# Substitutions in a minibinder against a CopG domain-containing protein

The target was a ribbon-helix-helix CopG domain-containing protein. Its binding site comprised a long, largely hydrophobic helical surface and a C-terminal segment rich in aspartate and phenylalanine.

Target sequence: MASSKIAIKIDASVYEKISAEARQNNLNKTEMLELIVENYFHDQTIEQGNAELKSIIRSYNENLAAISENLKKLAGDSETTKNYIRMFFEELTGVYDPDDLDGDFNFKK

Starting binder, 93 residues: SPEMEAMARLQDRILAQAINGPVDQFPELRRTIRRSARQAMEDIDEVLALIDRADSAEDRQRHLDELEGLLKFLVGLWAAHQIIRLRRRLAAA

Here is the predicted structure of the unmutated complex.
């Protein structure tokens, strides 16, 4: 694995905290700094994933409510119903998804 | 209807597997989602034809209720698909 070198100047109290933590974990300072940075990026990844999950759930609930609401309004007109379904699923299935290469959620007529 | 109840149970199992299931089973789960989505889209086409041919408001409403169930099922499969994508990405990070 390739490695790179950086040189930094940091506050003495931060340096001592890193040194103390390294000793507590039986690591040298470089290893400890790498672990701290890895944990920071891991925490950012978790936060981004949680936000994306919330967005998926929100969209799911909004789509369920929209289906029920709009079908009640469209009960007597099959052509209007077809147009609603077309527009709804064009928005839902028309979003590019590189994992959906076969178009599994593509509603076509 | 028994068909709609069976469909709702399948959706619940798929969502549970997407949310809580092991990542190494996702290829099989994705295949199940694909098959179920294709079947649902075929069923939607049939239901739309039944709506066009309905001779009474009662029959038309029955078909619209079936359509609502199929659309909700398909949205559930879409949500499961998105959750699988997310979890695969997080597992690879």
């Amino acid at each position: 694995m390739a490695s790179s070198k950086i040189a930094i100047k940091i506050d003495a109290s931060v340096y001592e905290k890193i040194s103390a933590e390294a000793r507590q974990n039986n690591l040298n300072k470089t290893e400890m700094l790498e672990l701290i940075v890895e944990n920071y990026f891991h925490d950012q990844t978790i936060e981004q994933g949680n936000a994306e999950l919330k967005s998926i759930i929100r969209s799911y609930n909004e789509n369920l409510a929209a289906i029920s609401e709009n079908l009640k309004k469209l009960a007597g007109d099959s052509e209007t119903t077809k147009n609603y379904i077309r527009m709804f699923f064009e928005e839902l299935t028309g979003v590019y998804d590189p994992d959906d290469l076969d178009g599994d959620f593509n509603f076509k007529k | 209807s028994p068909e709609m109840e069976a469909m709702a149970r399948l959706q619940d199992r798929i969502l549970a597997q997407a949310i809580n299931g092991p990542v190494d089973q996702f290829p099989e789960l994705r295949r199940t989602i694909r098959r179920s989505a294709r079947q649902a889209m075929e069923d939607i086409d049939e239901v739309l034809a039944l709506i066009d041919r309905a001779d009474s408001a009662e029959d038309r409403q029955r078909h619209l209720d079936e359509l609502e169930g199929l659309l909700k099922f398909l949205v559930g499969l879409w949500a499961a698909h998105q959750i699988i994508r997310l979890r695969r990405r997080l597992a690879a990070a």

Every structure and binding outcome below was computed, and none was measured. Each variant was made from the best design so far, the incumbent, and compared with it.

## Variant 1: p.Glu68Phe, p.Gln82Phe, p.Leu90Gln

These substitutions were predicted to be severely damaging. Binder Glu68 had hydrogen-bonded to target Ser68, while Gln82 and Leu90 lay against target Ile56 and Gly49. Phenylalanine cannot make that hydrogen bond, but without a reliable model of the complex the cause remained uncertain.

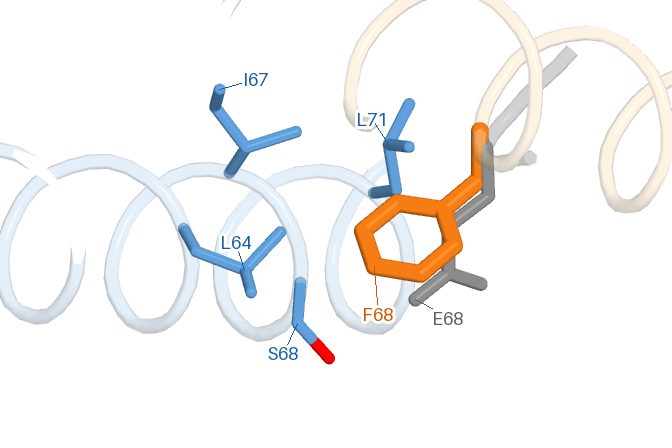
The p.Glu68Phe site near target Ser68 and Leu71, with the old side chain gray, the new one orange and target residues blue. The close-ups each come from a single predicted structure, whose polar contacts are dashed; the description keeps to bonds found in a majority of the models.

## Variant 2: p.Asp52Thr, p.Trp78Phe, p.Ala93His

Predicted binding was essentially unchanged, and the incumbent stayed. Binder Thr52 gave up aspartate's bonds to target Ser78 and Lys82. The smaller ring at 78 kept target Phe105 but lost Ser59 and Leu92, and binder His93 made no lasting contact. The lost interactions appeared dispensable in this combination.

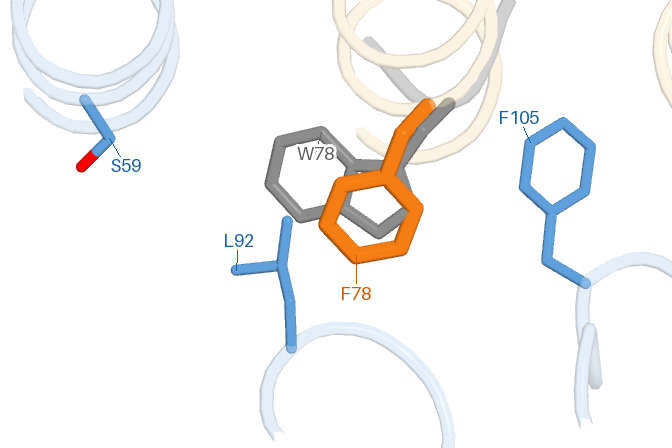
The p.Trp78Phe site with target Ser59, Leu92 and Phe105.

## Variant 3: p.Arg34Gln, p.Glu68Leu, p.Leu71Phe

This trio was expected to reduce affinity sharply, and no dependable binding mode emerged. It removed the binder groups that had bonded to target Asp104 and Ser68. It also enlarged binder Leu71, possibly crowding its niche among target Ile67, Ile85 and Phe89.

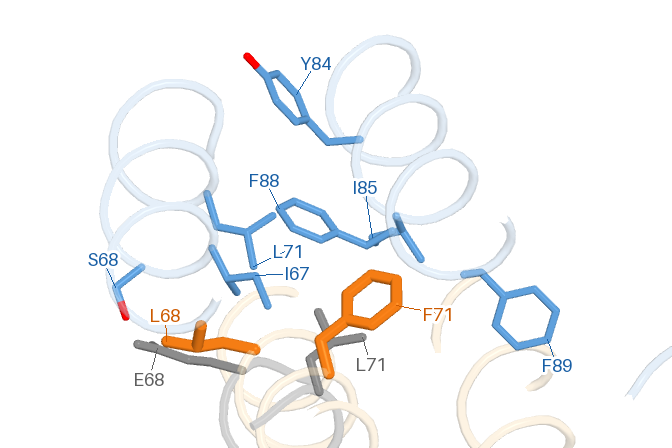
Substitutions p.Leu71Phe and p.Glu68Leu beside target Ile67, Ser68, Ile85 and Phe89.

## Variant 4: p.Arg34Leu

Alone, p.Arg34Leu was predicted to impair binding. Leucine rested against target Asp104 and Phe105 but could not replace arginine's salt bridge to Asp104. Binder Leu77 also lost target Phe105. Gains elsewhere, including a bridge from binder Arg30 to target Asp102, did not compensate, suggesting that positive charge at 34 mattered.

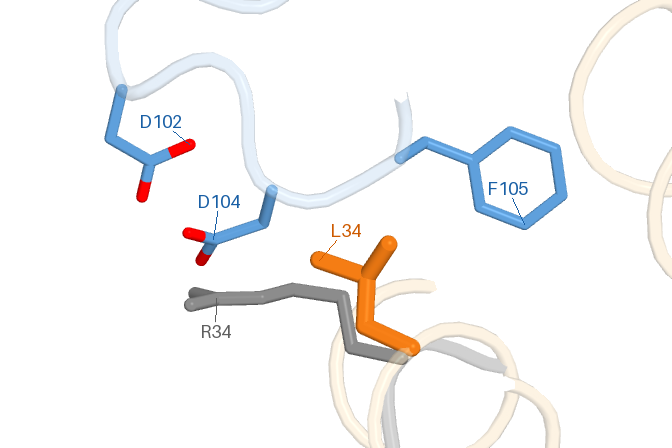
The p.Arg34Leu site with target Asp102, Asp104 and Phe105.

## Variant 5: p.Leu48Phe, p.Leu64Ile, p.Leu67Tyr

Predicted binding was greatly reduced. Binder Leu48 and Leu67 had both met target Ile85, and binder Leu64 had touched target Ala75. Two aromatic rings may have overfilled the space around Ile85, although the model was too uncertain to show this.

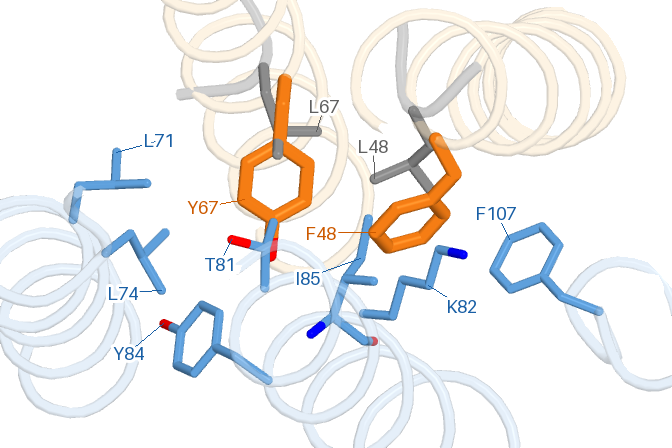
Substitutions p.Leu48Phe and p.Leu67Tyr near target Lys82 and Ile85.

## Variant 6: p.Ile44Val, p.Ile51Phe, p.Leu86Tyr

The combination was predicted to be highly damaging, and the binder could not be placed reliably. Its Ile44 had lacked a steady partner, whereas Ile51 had contacted target Ser78, and Leu86 target Glu52 and Leu53. Added bulk at these two occupied sites was a plausible cause.

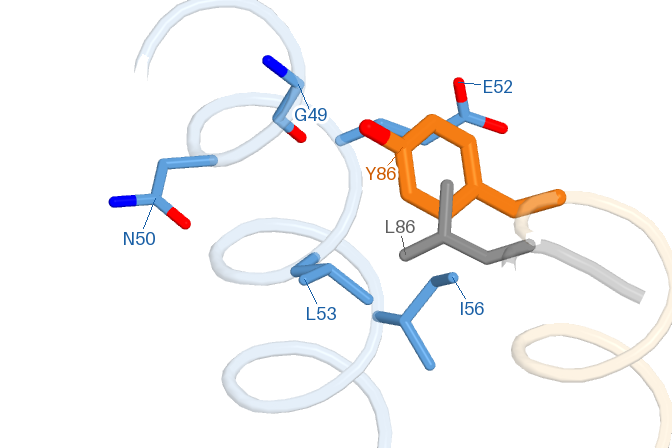
The p.Leu86Tyr site with target Glu52, Leu53 and Ile56.

## Variant 7: p.Ile33Asn, p.Leu64Arg, p.His81Ser

These substitutions were predicted to be advantageous, and all three entered the incumbent. Binder Arg64 exchanged leucine's contact with target Ala75 for hydrogen bonds to target Thr81 and the backbone of target Leu71, a role suited to a long polar side chain. Binder Asn33 and Ser81 largely withdrew from target Phe105, and position 81 lost its hydrogen bond to target Asp97, while binder Arg85 gained a salt bridge to target Asp100. No single substitution could be credited.

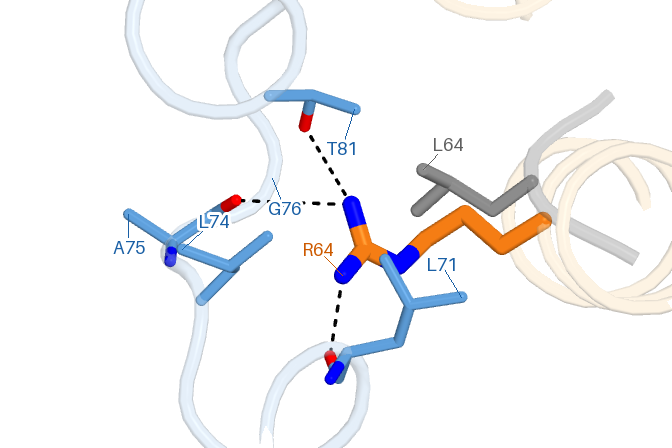
The p.Leu64Arg site with target Leu71, Ala75 and Thr81.

## Variant 8: p.Met41Arg, p.Ile44Val, p.Asp52Glu

Predicted binding was improved, making this variant the incumbent. Binder Arg41 kept target Phe107 and traded Phe105 for Phe89, which binder Val44 also reached. Binder Glu52 replaced hydrogen bonds to target Ser78 with a salt bridge to Lys82. Elsewhere, binder Arg34 gained a bridge to target Asp102, while Arg85 lost its bridge to target Asp100. Extra positive charge near the target's acidic tail may have helped, but was not tested alone.

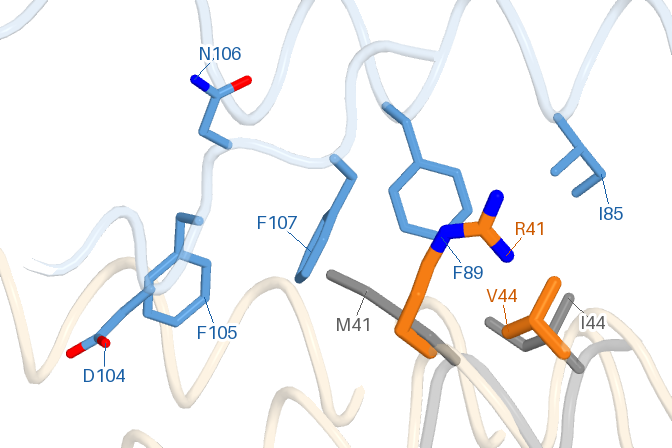
Substitutions p.Met41Arg and p.Ile44Val near target Phe89, Asp104 and Phe107.

## Variant 9: p.Arg41Val, p.Trp78Phe, p.Ala79Met

Together these were expected to reduce affinity. Binder positions 41 and 78 kept their packing partners, and Met79 extended beyond target Tyr60 to Ile56 and Ile57. The contacts thus did not explain the decline; lost charge at 41 or crowding at 79 might have contributed.

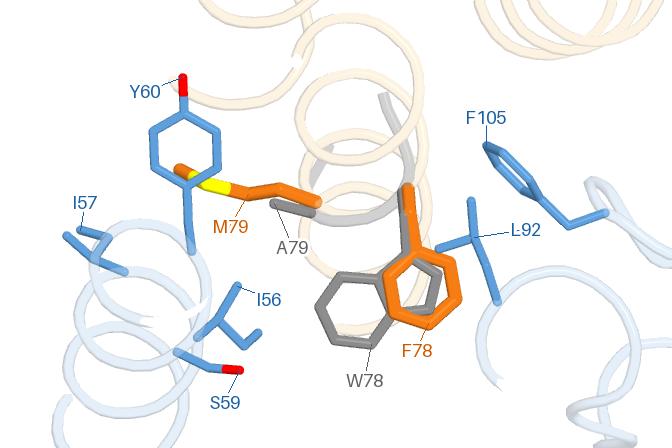
Substitutions p.Trp78Phe and p.Ala79Met beside target Ile56, Tyr60, Leu92 and Phe105.

## Variant 10: p.Ala37Leu, p.Lys72Thr, p.Leu90Phe

This set was predicted to impair binding severely, leaving no trustworthy complex. Binder Lys72 had lain across target Leu64 and Ile67 and hydrogen-bonded to Ser68, a span probably beyond threonine. The larger residues at 37 and 90 may also have crowded target Phe105 and Gly49.

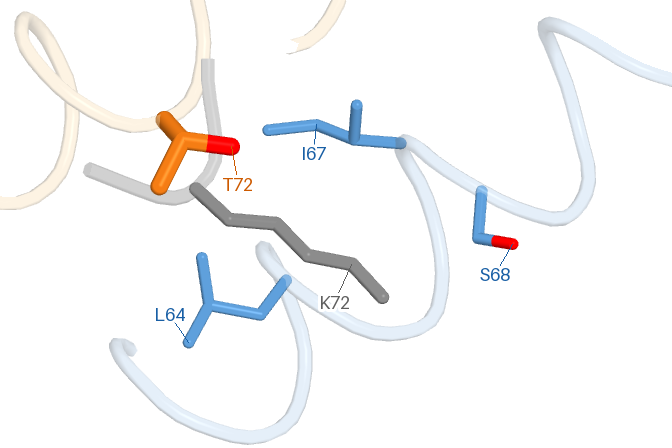
The p.Lys72Thr site with target Leu64, Ile67 and Ser68.

## Variant 11: p.Arg30His

The p.Arg30His substitution was predicted to be tolerated, but was not retained. Both side chains only grazed target Asp100, so there was apparently little to lose locally, although a few packing contacts with the target's tail disappeared elsewhere.

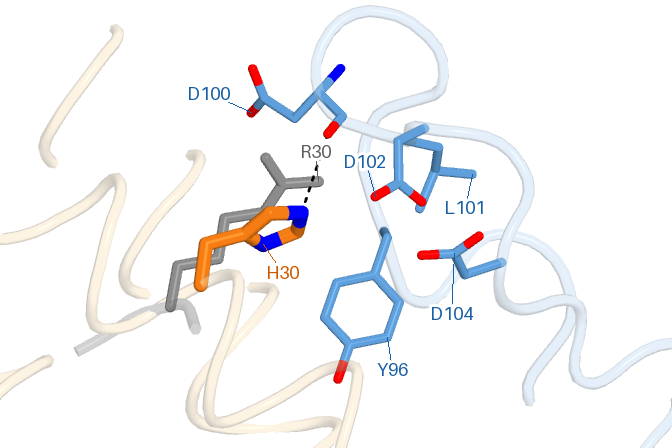
The p.Arg30His site with target Asp100 and Asp102.

## Variant 12: p.Leu15Ser, p.Leu67Ser, p.Trp78Tyr

Predicted binding was much reduced, and the geometry became uncertain. Binder Leu15 had covered target Tyr60, Leu67 target Ile85, and Trp78 target Leu92 and Phe105. Small polar serines probably supplied too little hydrophobic surface, while tyrosine's effect could not be separated.

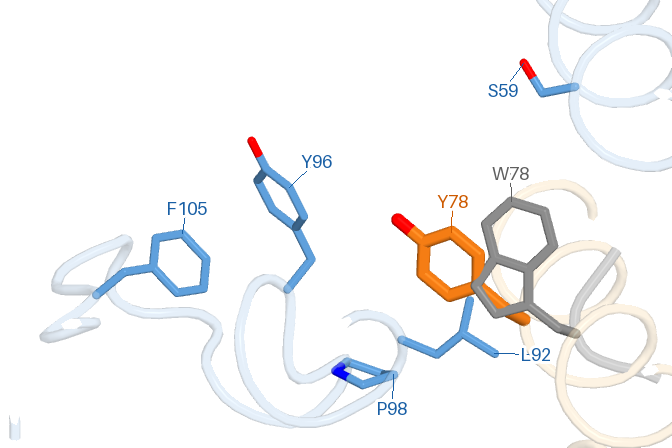
The p.Trp78Tyr site with target Leu92 and Phe105.

## Variant 13: p.Arg64Glu, p.Leu77Lys, p.Leu86Met

These changes were expected to reduce affinity greatly and gave no reliable arrangement. Binder Arg64 had only marginal contacts in this incumbent, whereas Leu77 met target Phe105, and Leu86 target Glu52 and Leu53. Placing a charge against Phe105 was one possible penalty, and reversing the charge at 64 another.

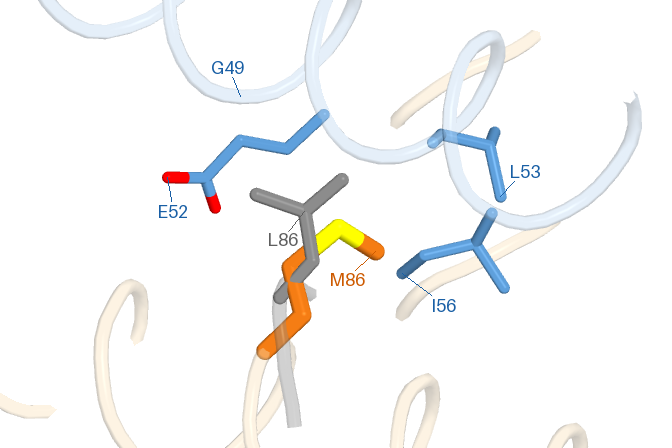
The p.Leu86Met site with target Glu52 and Leu53.

## Variant 14: p.Leu15Phe, p.Arg60Met, p.Lys72Ser

The three were predicted to be strongly damaging. The binder shifted, and its residue 15 moved from target Tyr60 to Phe107. Binder Ser72 lost the hydrogen bond to target Ser68 and scarcely reached Leu64 and Ile67, while Met60 lost an already faint contact with target Gly76. The original residues at 15 and 72 may have helped hold the helices in register.

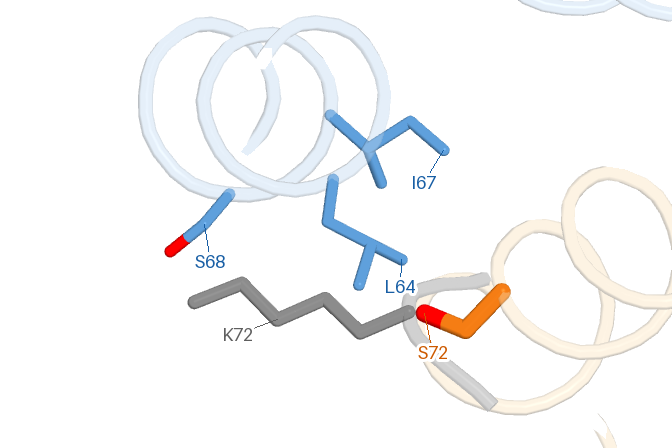
The p.Lys72Ser site with target Leu64, Ile67 and Ser68.

## Variant 15: p.Asn33Ile

The reversion p.Asn33Ile was expected to enhance affinity and was carried forward. Either residue only brushed target Phe105, but binder Arg30 gained a hydrogen bond to the target Asp99 backbone, and binder Ala37 and Arg38 now met target Asp104. The benefit was probably indirect, perhaps because isoleucine supports a helix better than asparagine does.

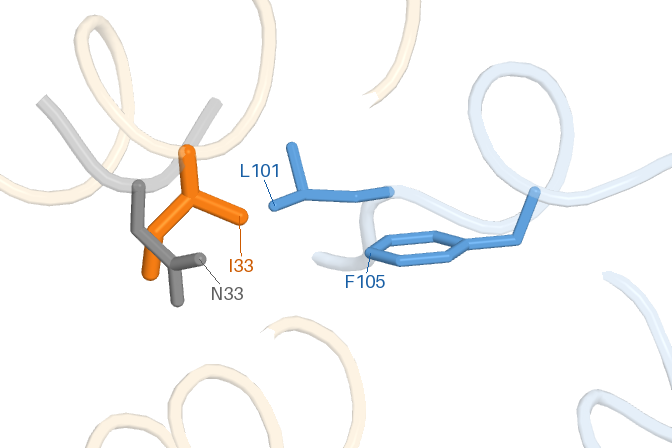
The p.Asn33Ile site with target Leu101 and Phe105.

## Variant 16: p.Ala79Phe

With p.Ala79Phe, predicted binding was reduced. Like methionine earlier, phenylalanine kept target Tyr60 and added Ile56 and Ile57. Despite other gains, binder Arg30 and Arg41 lost hydrogen bonds to the backbone of target Asp99 and Asp104. Bulk at 79 may have altered how the whole binder sat.

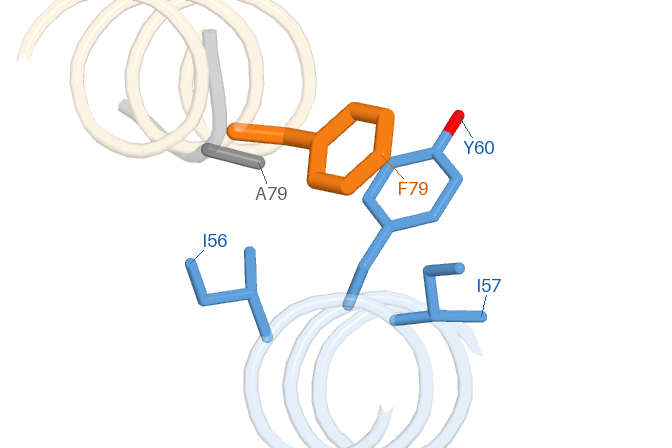
The p.Ala79Phe site with target Ile56, Ile57 and Tyr60.

## The resulting design: p.Met41Arg, p.Ile44Val, p.Asp52Glu, p.Leu64Arg, p.His81Ser

Variant 15 was the best overall, with a confidently modelled interface and predicted binding far improved over the start.

Final sequence: SPEMEAMARLQDRILAQAINGPVDQFPELRRTIRRSARQAREDVDEVLALIERADSAEDRQRHRDELEGLLKFLVGLWAASQIIRLRRRLAAA

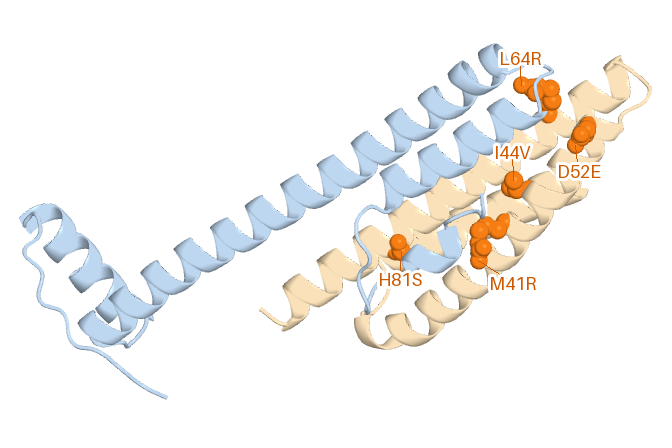
The whole final complex, with the target pale blue, the binder pale orange and side chains differing from the start as orange spheres.

The predictions favored a hydrophobic binder face: Leu48, Leu67, Leu71 and Val75 along the target surface around Ile85 and Phe89, and Leu74, Leu77 and Trp78 against target Phe105. Phenylalanine at 78 was tolerated in one combination. Binder Leu15 and the small Ala79 covered target Tyr60, while binder Glu68 and Lys72 combined packing with hydrogen bonds to target Ser68.

They also favored arginines facing the acidic tail, with binder Arg34, Arg38 and Arg41 around target Asp104, and binder Arg85 at target Asp97. Of these, only Arg34 was tested alone.

The clearest changes to avoid, by prediction, were replacing the charge at binder position 34 with a hydrophobic group and enlarging position 79. Combined substitutions also argued, less directly, against shortening binder Lys72, making Glu68 hydrophobic, or exchanging its interface leucines for aromatic or polar residues, with arginine at 64 an exception.